The target is an ADP-ribosyltransferase from Weeksellaceae, possibly a single domain of it, with this sequence: MTGFYSTQEKLMNEALEKLPVYESENLLYRIENISEEQINRIYKVGKEITNKHFTSSSYDDFAIGKAMERRPYTILIRIESKNGRMIESLSTFNQEKEVLFKSKTKFYVDDIRMSTSPEDYITSIKTIILKEK

The starting design is a 76-residue minibinder: MRLKHRQNMTYSKVLMLAFNYFKKDFGTEKVSLGQQRSFSSIVDKLKKSVNDEKKFEKALSELETLVKDVIKITNQ

Co-folded model of the target and the binder:
């Protein structure tokens, strides 16, 4: 059904392979705007998930905090990366310090807990801890 | 902004970065001056068409072809 971009997906994965790997042990940040029903269906501690689409993230808490100011969200996701690729802008533009995972990357759901939001470092947010497989 | 256009924006960033990495690492030995000029032209088309999804897709297709050719060379 979503196979219209299979050649685009292939080239994107090949291009990502040429970019530097995110090598830090620091967990990446991602936000999602999904319902409690969707959270419970998708994210089950001890289970593996496969993200069909490319997964975007950031290593910079200030960048994710700015995204939180601009976009609706219900959860924070923290990701331990193995093969995420740095797609930082080479320009002086506002850089999200972005790390992108190839399509169909597998993640283990390590934990679900409440953590301190990087938006204000005060409020609590439901946080999903993922480990790339 | 449509989801597809947002995805195309990310795709264009990845392809542009990949090209620049190839150019930095391999120089003109593997990325010709003609390819570098084509890249500059395509990037200009992309910047000018950010708000015109059809024109953006056309320029992105040109970028796809260019990056595919360069990736082939570096995989040898």
């Amino acid at each position: 059904m979503t196979g219209f971009y299979s050649t685009q997906e292939k080239l994107m994965n090949e291009a990502l392979e040429k970019l530097p790997v995110y090598e830090s042990e620091n967990l990446l940040y991602r936000i999602e705007n999904i319902s409690e029903e969707q959270i419970n269906r998708i994210y089950k501690v001890g289970k593996e998930i496969t993200n069909k689409h490319f997964t975007s993230s950031s290593y910079d808490d200030f960048a994710i905090g700015k995204a939180m100011e601009r976009r609706p969200y219900t959860i924070l996701i923290r990701i331990e990366s193995k093969n995420g690729r740095m797609i930082e802008s080479l320009s002086t533009f506002n850089q999200e310090k972005e790390v992108l995972f190839k399509s169909k990357t597998k993640f283990y759901v390590d934990d679900i807990r409440m953590s301190t939001s990087p938006e204000d470092y005060i409020t609590s947010i439901k946080t999903i801890i993922l480990k790339e497989k | 902004m449509r989801l597809k256009h947002r995805q195309n924006m990310t795709y264009s960033k990845v392809l542009m970065l990949a090209f620049n990495y190839f150019k930095k690492d391999f120089g003109t030995e593997k990325v010709s001056l003609g390819q570098q000029r084509s890249f500059s032209s395509i990037v200009d088309k992309l910047k000018k068409s950010v708000n015109d999804e059809k024109k953006f897709e056309k320029a992105l297709s040109e970028l796809e072809t260019l990056v595919k050719d360069v990736i082939k060379i570096t995989n040898q």

The site combines a target helix carrying Gln8, Leu11, Met12, Ala15 and Lys18 with a mostly looped stretch from Ile87 to Glu98. The binder meets it through its first and third helices. All structures and outcomes here are computed, and none has been confirmed by experiment. Each variant is made from, and compared with, the best design so far, called the baseline.

Binder Glu64, in the third helix, rests against target Leu11. How does binding shift, if at all, with E64D?

Predicted binding shifts sharply downward, and the binder has no reliable placement. Aspartate keeps the charge but is one carbon shorter, which suggests that charge alone is not enough here and reach matters.

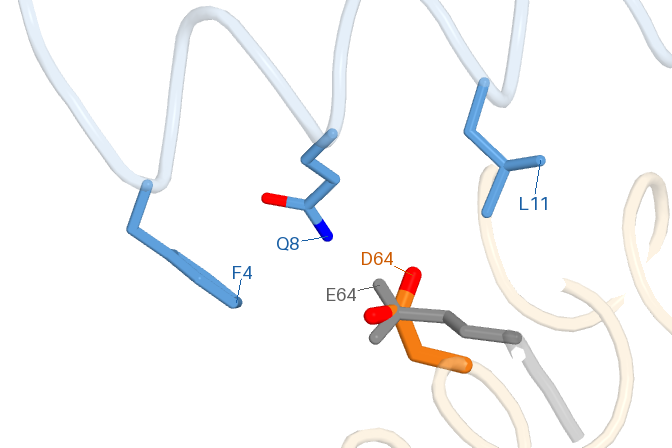
E64D is shown near target Phe4, Gln8 and Leu11, with the old side chain gray, the new one orange and target residues blue. Throughout, dashed lines are the polar contacts of just the one model drawn; the text goes by what most predictions agree on, which may be fewer bonds.

In the binder's first helix, Lys4 has no steady partner, while Tyr11 lies against target Gln8 and Met12. Does K4M/Y11L make the binder stick better?

No, predicted binding is far worse, with no dependable pose. Leucine may fit poorly in the space tyrosine fills, although the two changes cannot be separated.

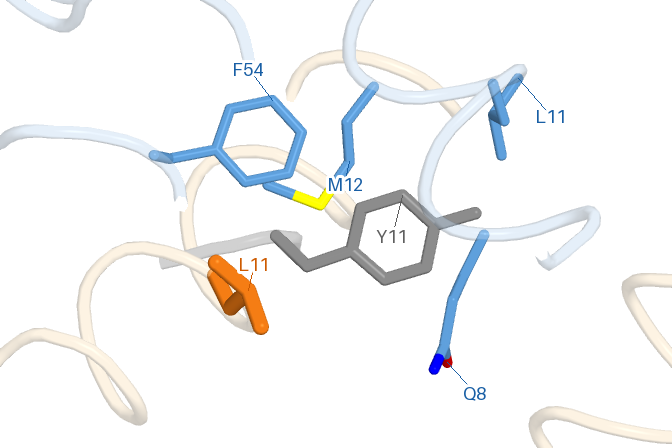
Y11L is shown with target Gln8, Leu11, Met12 and Phe54.

Does K68S, which replaces a third-helix lysine lying against target Leu11, improve or worsen binding?

It improves predicted binding and becomes the baseline. Ser68 only grazes target Leu11, so the benefit may come from removing a long, charged side chain from beside a nonpolar one.

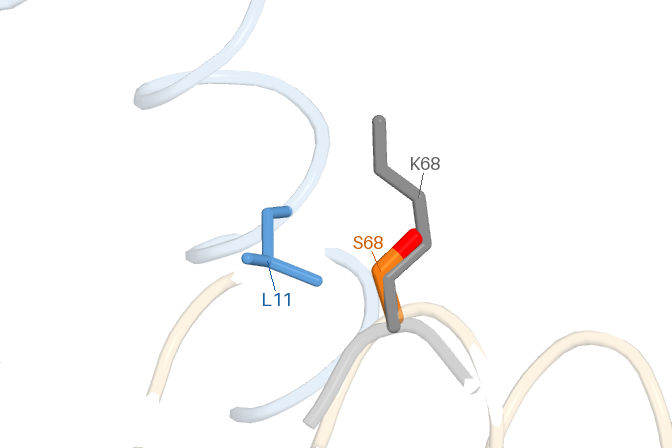
K68S is shown beside target Leu11.

Binder Tyr21, in the first helix, covers target Leu19 and Pro20. What is the effect of Y21V?

The predicted effect is strongly unfavourable, and no convincing complex forms. Valine is short, branches next to the backbone and supports helices relatively poorly, any of which could matter here.

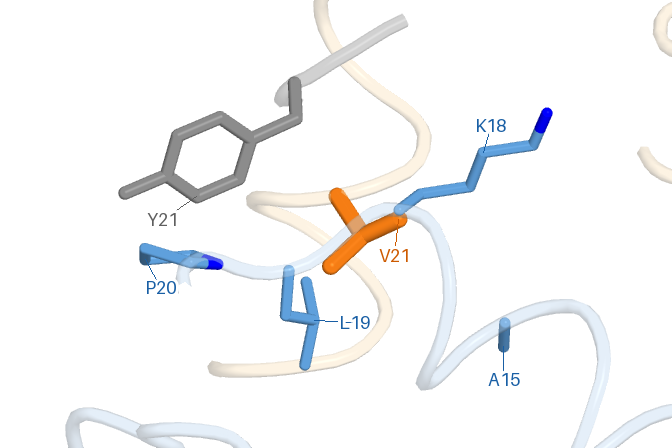
Y21V is laid onto the earlier design's pose, near target Ala15, Lys18, Leu19 and Pro20.

Binder Met9, in the first helix, touches target Phe93, and binder Ser68 skims target Leu11. True or false: would M9F/S68I outperform the baseline?

False, it is predicted to fall far short, and its placement is uncertain. Both changes add bulk, so crowding is plausible, but either could be responsible.

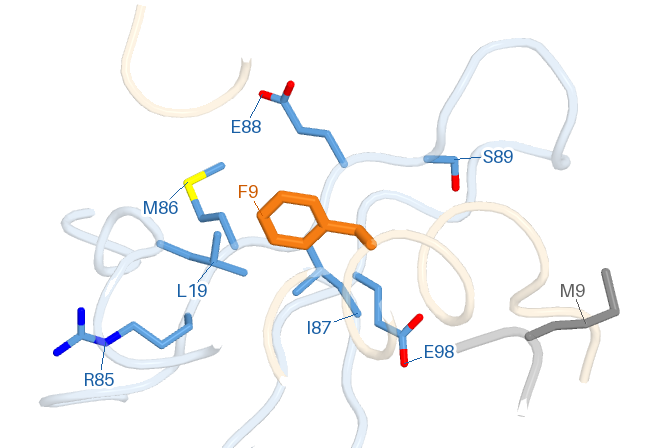
M9F is laid onto the earlier design's pose, near target residues including Ile87, Glu88, Ser89 and Glu98.

In the baseline's first helix, Tyr11 contacts target Phe4, Gln8 and Met12, while Phe22 leans on target Lys18. How does binding shift with Y11M/F22D?

It drops steeply in the prediction, leaving no trustworthy pose. Two aromatic side chains leave the interface together, and this variant alone cannot show which loss matters.

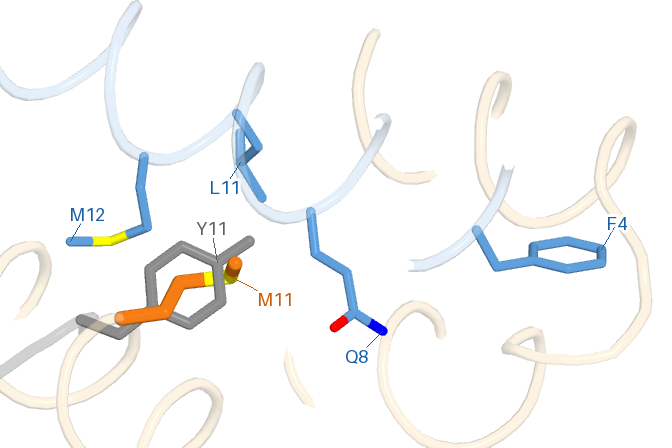
Y11M is shown with target Phe4, Gln8, Leu11 and Met12.

Along the binder's first helix, Gln7 touches target Phe4, and Val14 nestles among target Met12, Ala15, Leu16 and Ile87. Does Q7S/V14A strengthen binding?

No, modelled binding is much weaker, and the binder finds no clear position. Alanine probably leaves a gap in that nonpolar pocket, though shortening binder residue 7 may contribute.

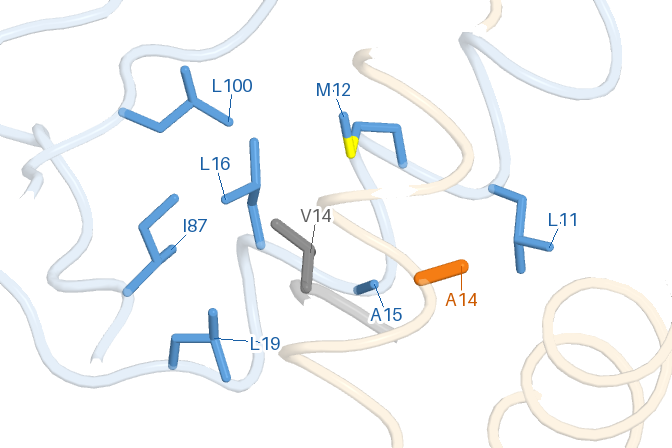
V14A is laid onto the earlier design's pose, among target residues including Met12, Ala15, Leu16 and Ile87.

Binder Ser12, in the first helix, brushes target Phe93, and binder Tyr21 sits on target Leu19 and Pro20. Does S12A/Y21Q improve or worsen binding?

It improves computed binding, and both changes join the baseline. Ala12 has no steady contact, and Gln21 only lightly meets target Lys18, Leu19 and Pro20, so contacts do not explain the gain. Both new residues generally suit helices, which may help.

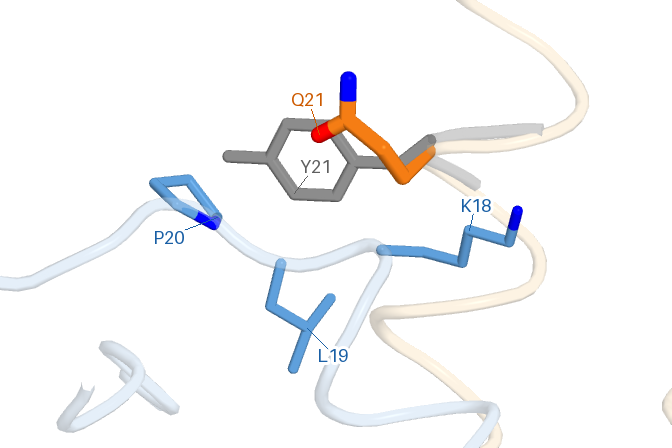
Y21Q is shown with target Lys18, Leu19 and Pro20.

How would you characterise M16L, which replaces a first-helix methionine resting on target Phe93?

It is unfavourable: predicted binding suffers. Leu16 makes no lasting contact, and binder Gln7 loses target Met1, although binder Lys13 gains a hydrogen bond to the backbone of target Ile87. Methionine's longer, flexible chain may fit the aromatic ring better.

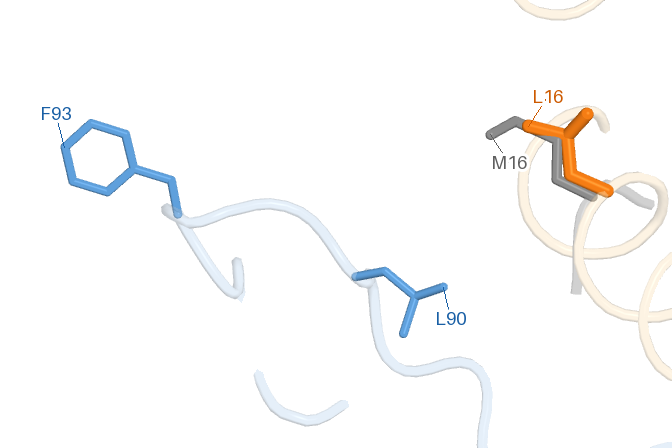
M16L is shown near target Leu90 and Phe93.

Binder Val14 sits among target Met12, Ala15, Leu16 and Ile87, while binder Asp69, in the third helix, has no steady partner. True or false: would V14I/D69E beat the baseline?

False, it is expected to do far worse. Ile14 reaches target Leu100 but loses Ala15, and binder Glu69 remains unengaged. The third helix gains contacts with target Glu14 and Lys18 but loses its hydrogen bond to Gln8. The extra carbon at position 14 may overfill the pocket, though that change is not isolated.

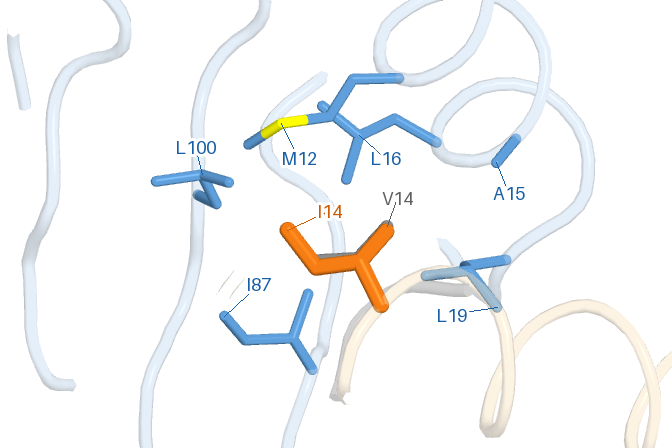
V14I is shown among target Met12, Ala15, Leu16, Leu19, Ile87 and Leu100.

Binder Gln21 just skirts target Lys18, Leu19 and Pro20. How does binding shift when Q21Y restores the tyrosine?

Predicted binding shifts downward. Tyr21 again covers target Leu19 and Pro20, and the third helix adds packing against target Leu11 and Glu14, so more contact need not mean a better design. Because binder Ala12 stays, this comparison isolates a preference for glutamine over tyrosine.

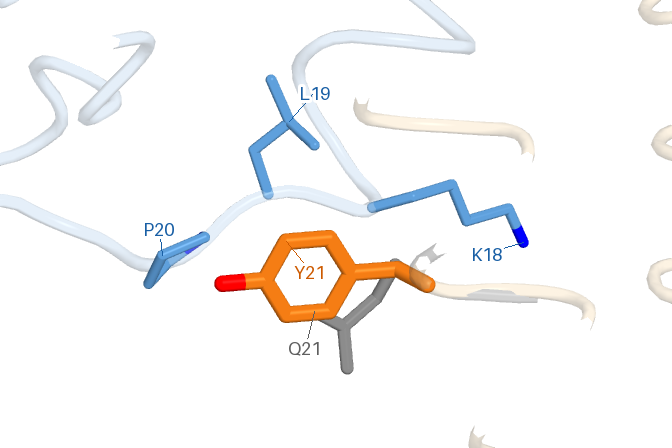
Q21Y is shown with target Lys18, Leu19 and Pro20.

Binder Tyr11 lies against target Phe4, Gln8 and Met12. Does Y11M on its own make the binder stick better?

Yes, predicted binding improves, and this becomes the baseline. Met11 keeps those partners and adds target Leu11, while binder Ile71 picks up target Glu14. A flexible, unbranched chain may follow this surface better than a rigid ring or a forked leucine.

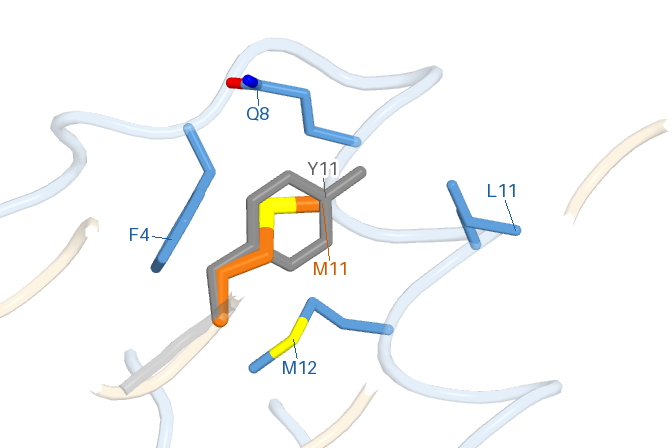
Y11M is shown against target Phe4, Gln8, Leu11 and Met12.

Binder Phe22 leans on target Lys18. Does F22D alone improve or worsen binding?

It greatly worsens predicted binding, and no reliable pose emerges. Aspartate could in principle pair with lysine, but a ring along the lysine's carbon chain seems more useful. This change could also account for the earlier Y11M/F22D result.

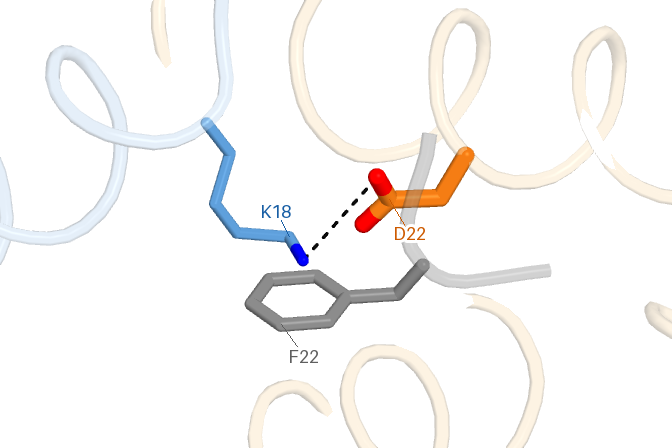
F22D is shown beside target Lys18.

Binder Lys13 forms a salt bridge with target Glu98 and touches Ile87 and Ser89. Binder Glu64 hydrogen-bonds to target Gln8 and touches Leu11. What is the effect of K13N/E64P?

Modelled binding suffers badly, and the arrangement of the complex is uncertain. Asparagine cannot keep the salt bridge, while proline loses the hydrogen-bonding group and tends to break helices. Either might be enough.

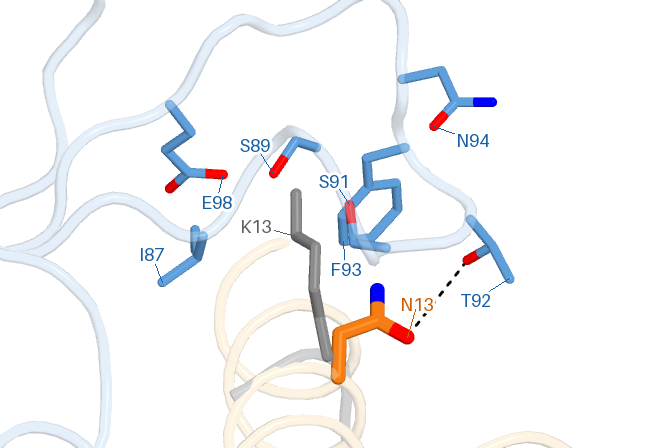
K13N is shown with target residues including Ile87, Ser89, Phe93 and Glu98.

In the binder's first helix, Leu15 meets target Leu11, and Leu17 meets target Leu19 and Ile87. True or false: would L15R/L17F outperform the baseline?

False, the two are predicted to roughly tie, so the baseline stays. The pose shifts: Arg15 hydrogen-bonds to target Gln8 and touches Met12, while Phe17 meets target Ala15, Leu19 and Leu90. Binder Thr10 gains a hydrogen bond to target Glu98, but binder Gln7 and Met11 lose target Phe4. Gains and losses may cancel.

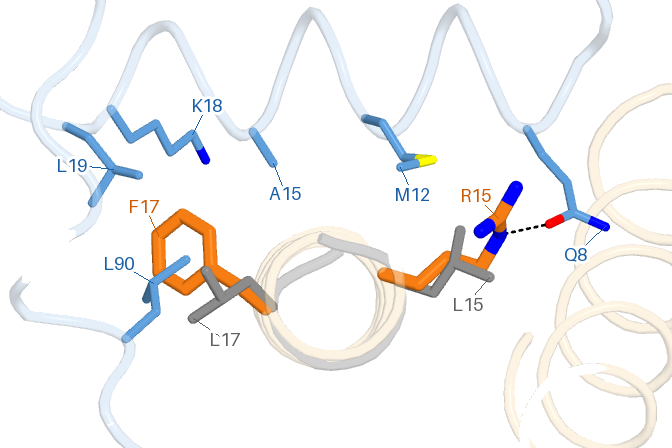
L15R/L17F is shown with the old binder laid onto the new pose, near target Gln8, Met12, Ala15, Lys18, Leu19 and Leu90.

Binder Leu3, early in the first helix, has no steady target contact. How does binding shift, if at all, with L3F?

Predicted binding hardly moves, and the change is not kept. Phe3 reaches target Met1, but a contact with a probably mobile chain end may be worth little.

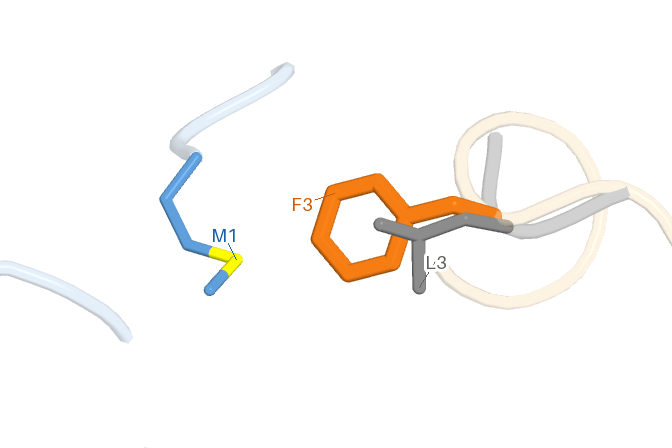
L3F is shown beside target Met1.

Binder Ile71, in the third helix, rests on target Glu14. Does I71L tighten binding?

No, computed binding stays roughly where it was, and the baseline stands. Leu71 touches target Lys18 as well as Glu14, and the position appears to accept either nonpolar shape.

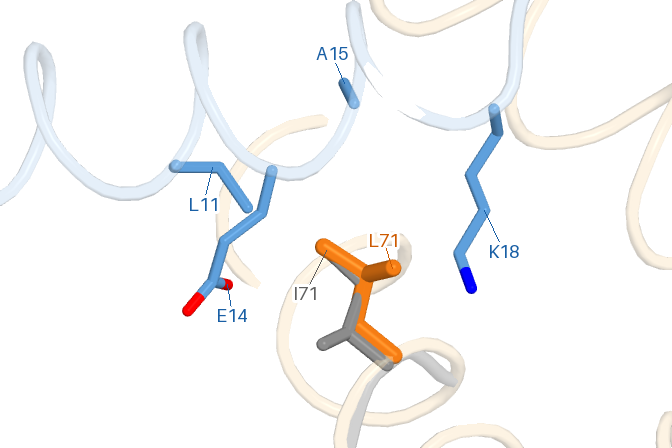
I71L is shown with target Leu11, Glu14, Ala15 and Lys18.

Binder Lys4 now makes glancing contact with target Gly3. Does K4E improve or worsen binding?

Neither: it looks neutral in the prediction and is not carried forward. Glu4 has no steady partner, which probably explains why reversing the charge matters so little.

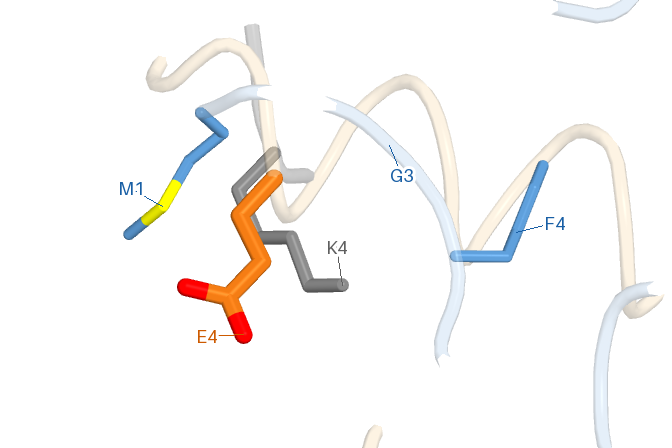
K4E is shown near target Met1, Gly3 and Phe4.

Binder Met16 lies on target Thr92 and Phe93, while binder Glu64 hydrogen-bonds to target Gln8 and touches Leu11. How would you characterise M16I/E64Y?

It is unfavourable, with weaker predicted binding. Ile16 retains only target Phe93, and Tyr64 lies against target Gln8, Leu11 and Met12 without the hydrogen bond. The first helix gains contacts with target Arg71 and Glu98 but loses some with Phe4 and Gln8. Either change could be disturbing the fit.

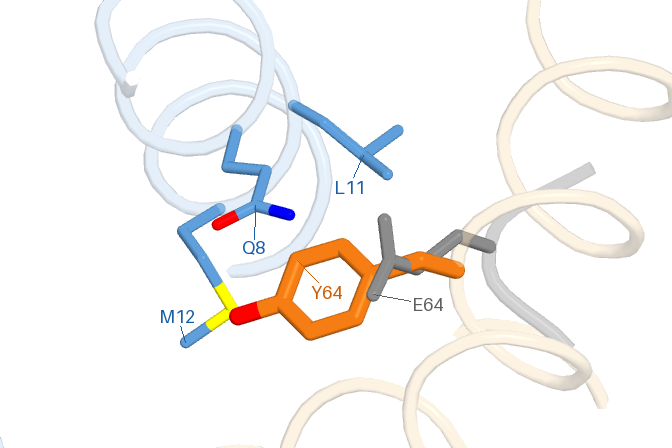
E64Y is shown with target Gln8, Leu11 and Met12.

The best design overall carries Y11M/S12A/Y21Q/K68S. It has a confidently modelled interface and is predicted to bind far better than the start.

Its sequence is: MRLKHRQNMTMAKVLMLAFNQFKKDFGTEKVSLGQQRSFSSIVDKLKKSVNDEKKFEKALSELETLVSDVIKITNQ

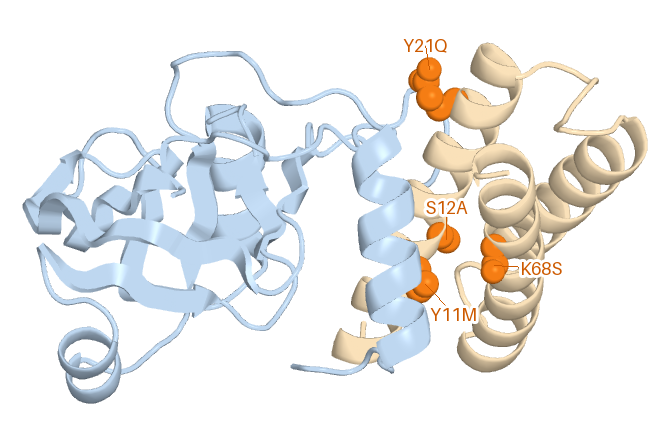
The whole final complex is shown with the target pale blue, the binder pale orange and side chains that differ from the start as orange spheres.

The predictions favour a binder whose first helix lays closely fitted nonpolar side chains against the target. Binder Val14 sits among target Met12, Ala15, Leu16 and Ile87, flanked by binder Leu15, Leu17, Ala18 and a flexible methionine at position 11. Binder Met9 and Met16 meet target Phe93, and binder Phe22 supplies a ring against target Lys18. The favoured polar residues are long ones: binder Lys13 for target Glu98, and binder Glu64 for target Gln8. At the margins of the binder's interface, glutamine is preferred at 21 and a small serine at 68, while positions 3, 4 and 71, and the pair 15 and 17, tolerate some variation.

Single changes argue against aspartate at binder position 22 or 64, leucine at 16, and valine or tyrosine at 21. Paired changes suggest, less firmly, avoiding a resized residue 14, leucine at 11, added bulk at 9 and 68, loss of the charge at 13, and proline at 64. Overall, the predictions favour side chains of suitable length and shape over those that simply touch more of the target.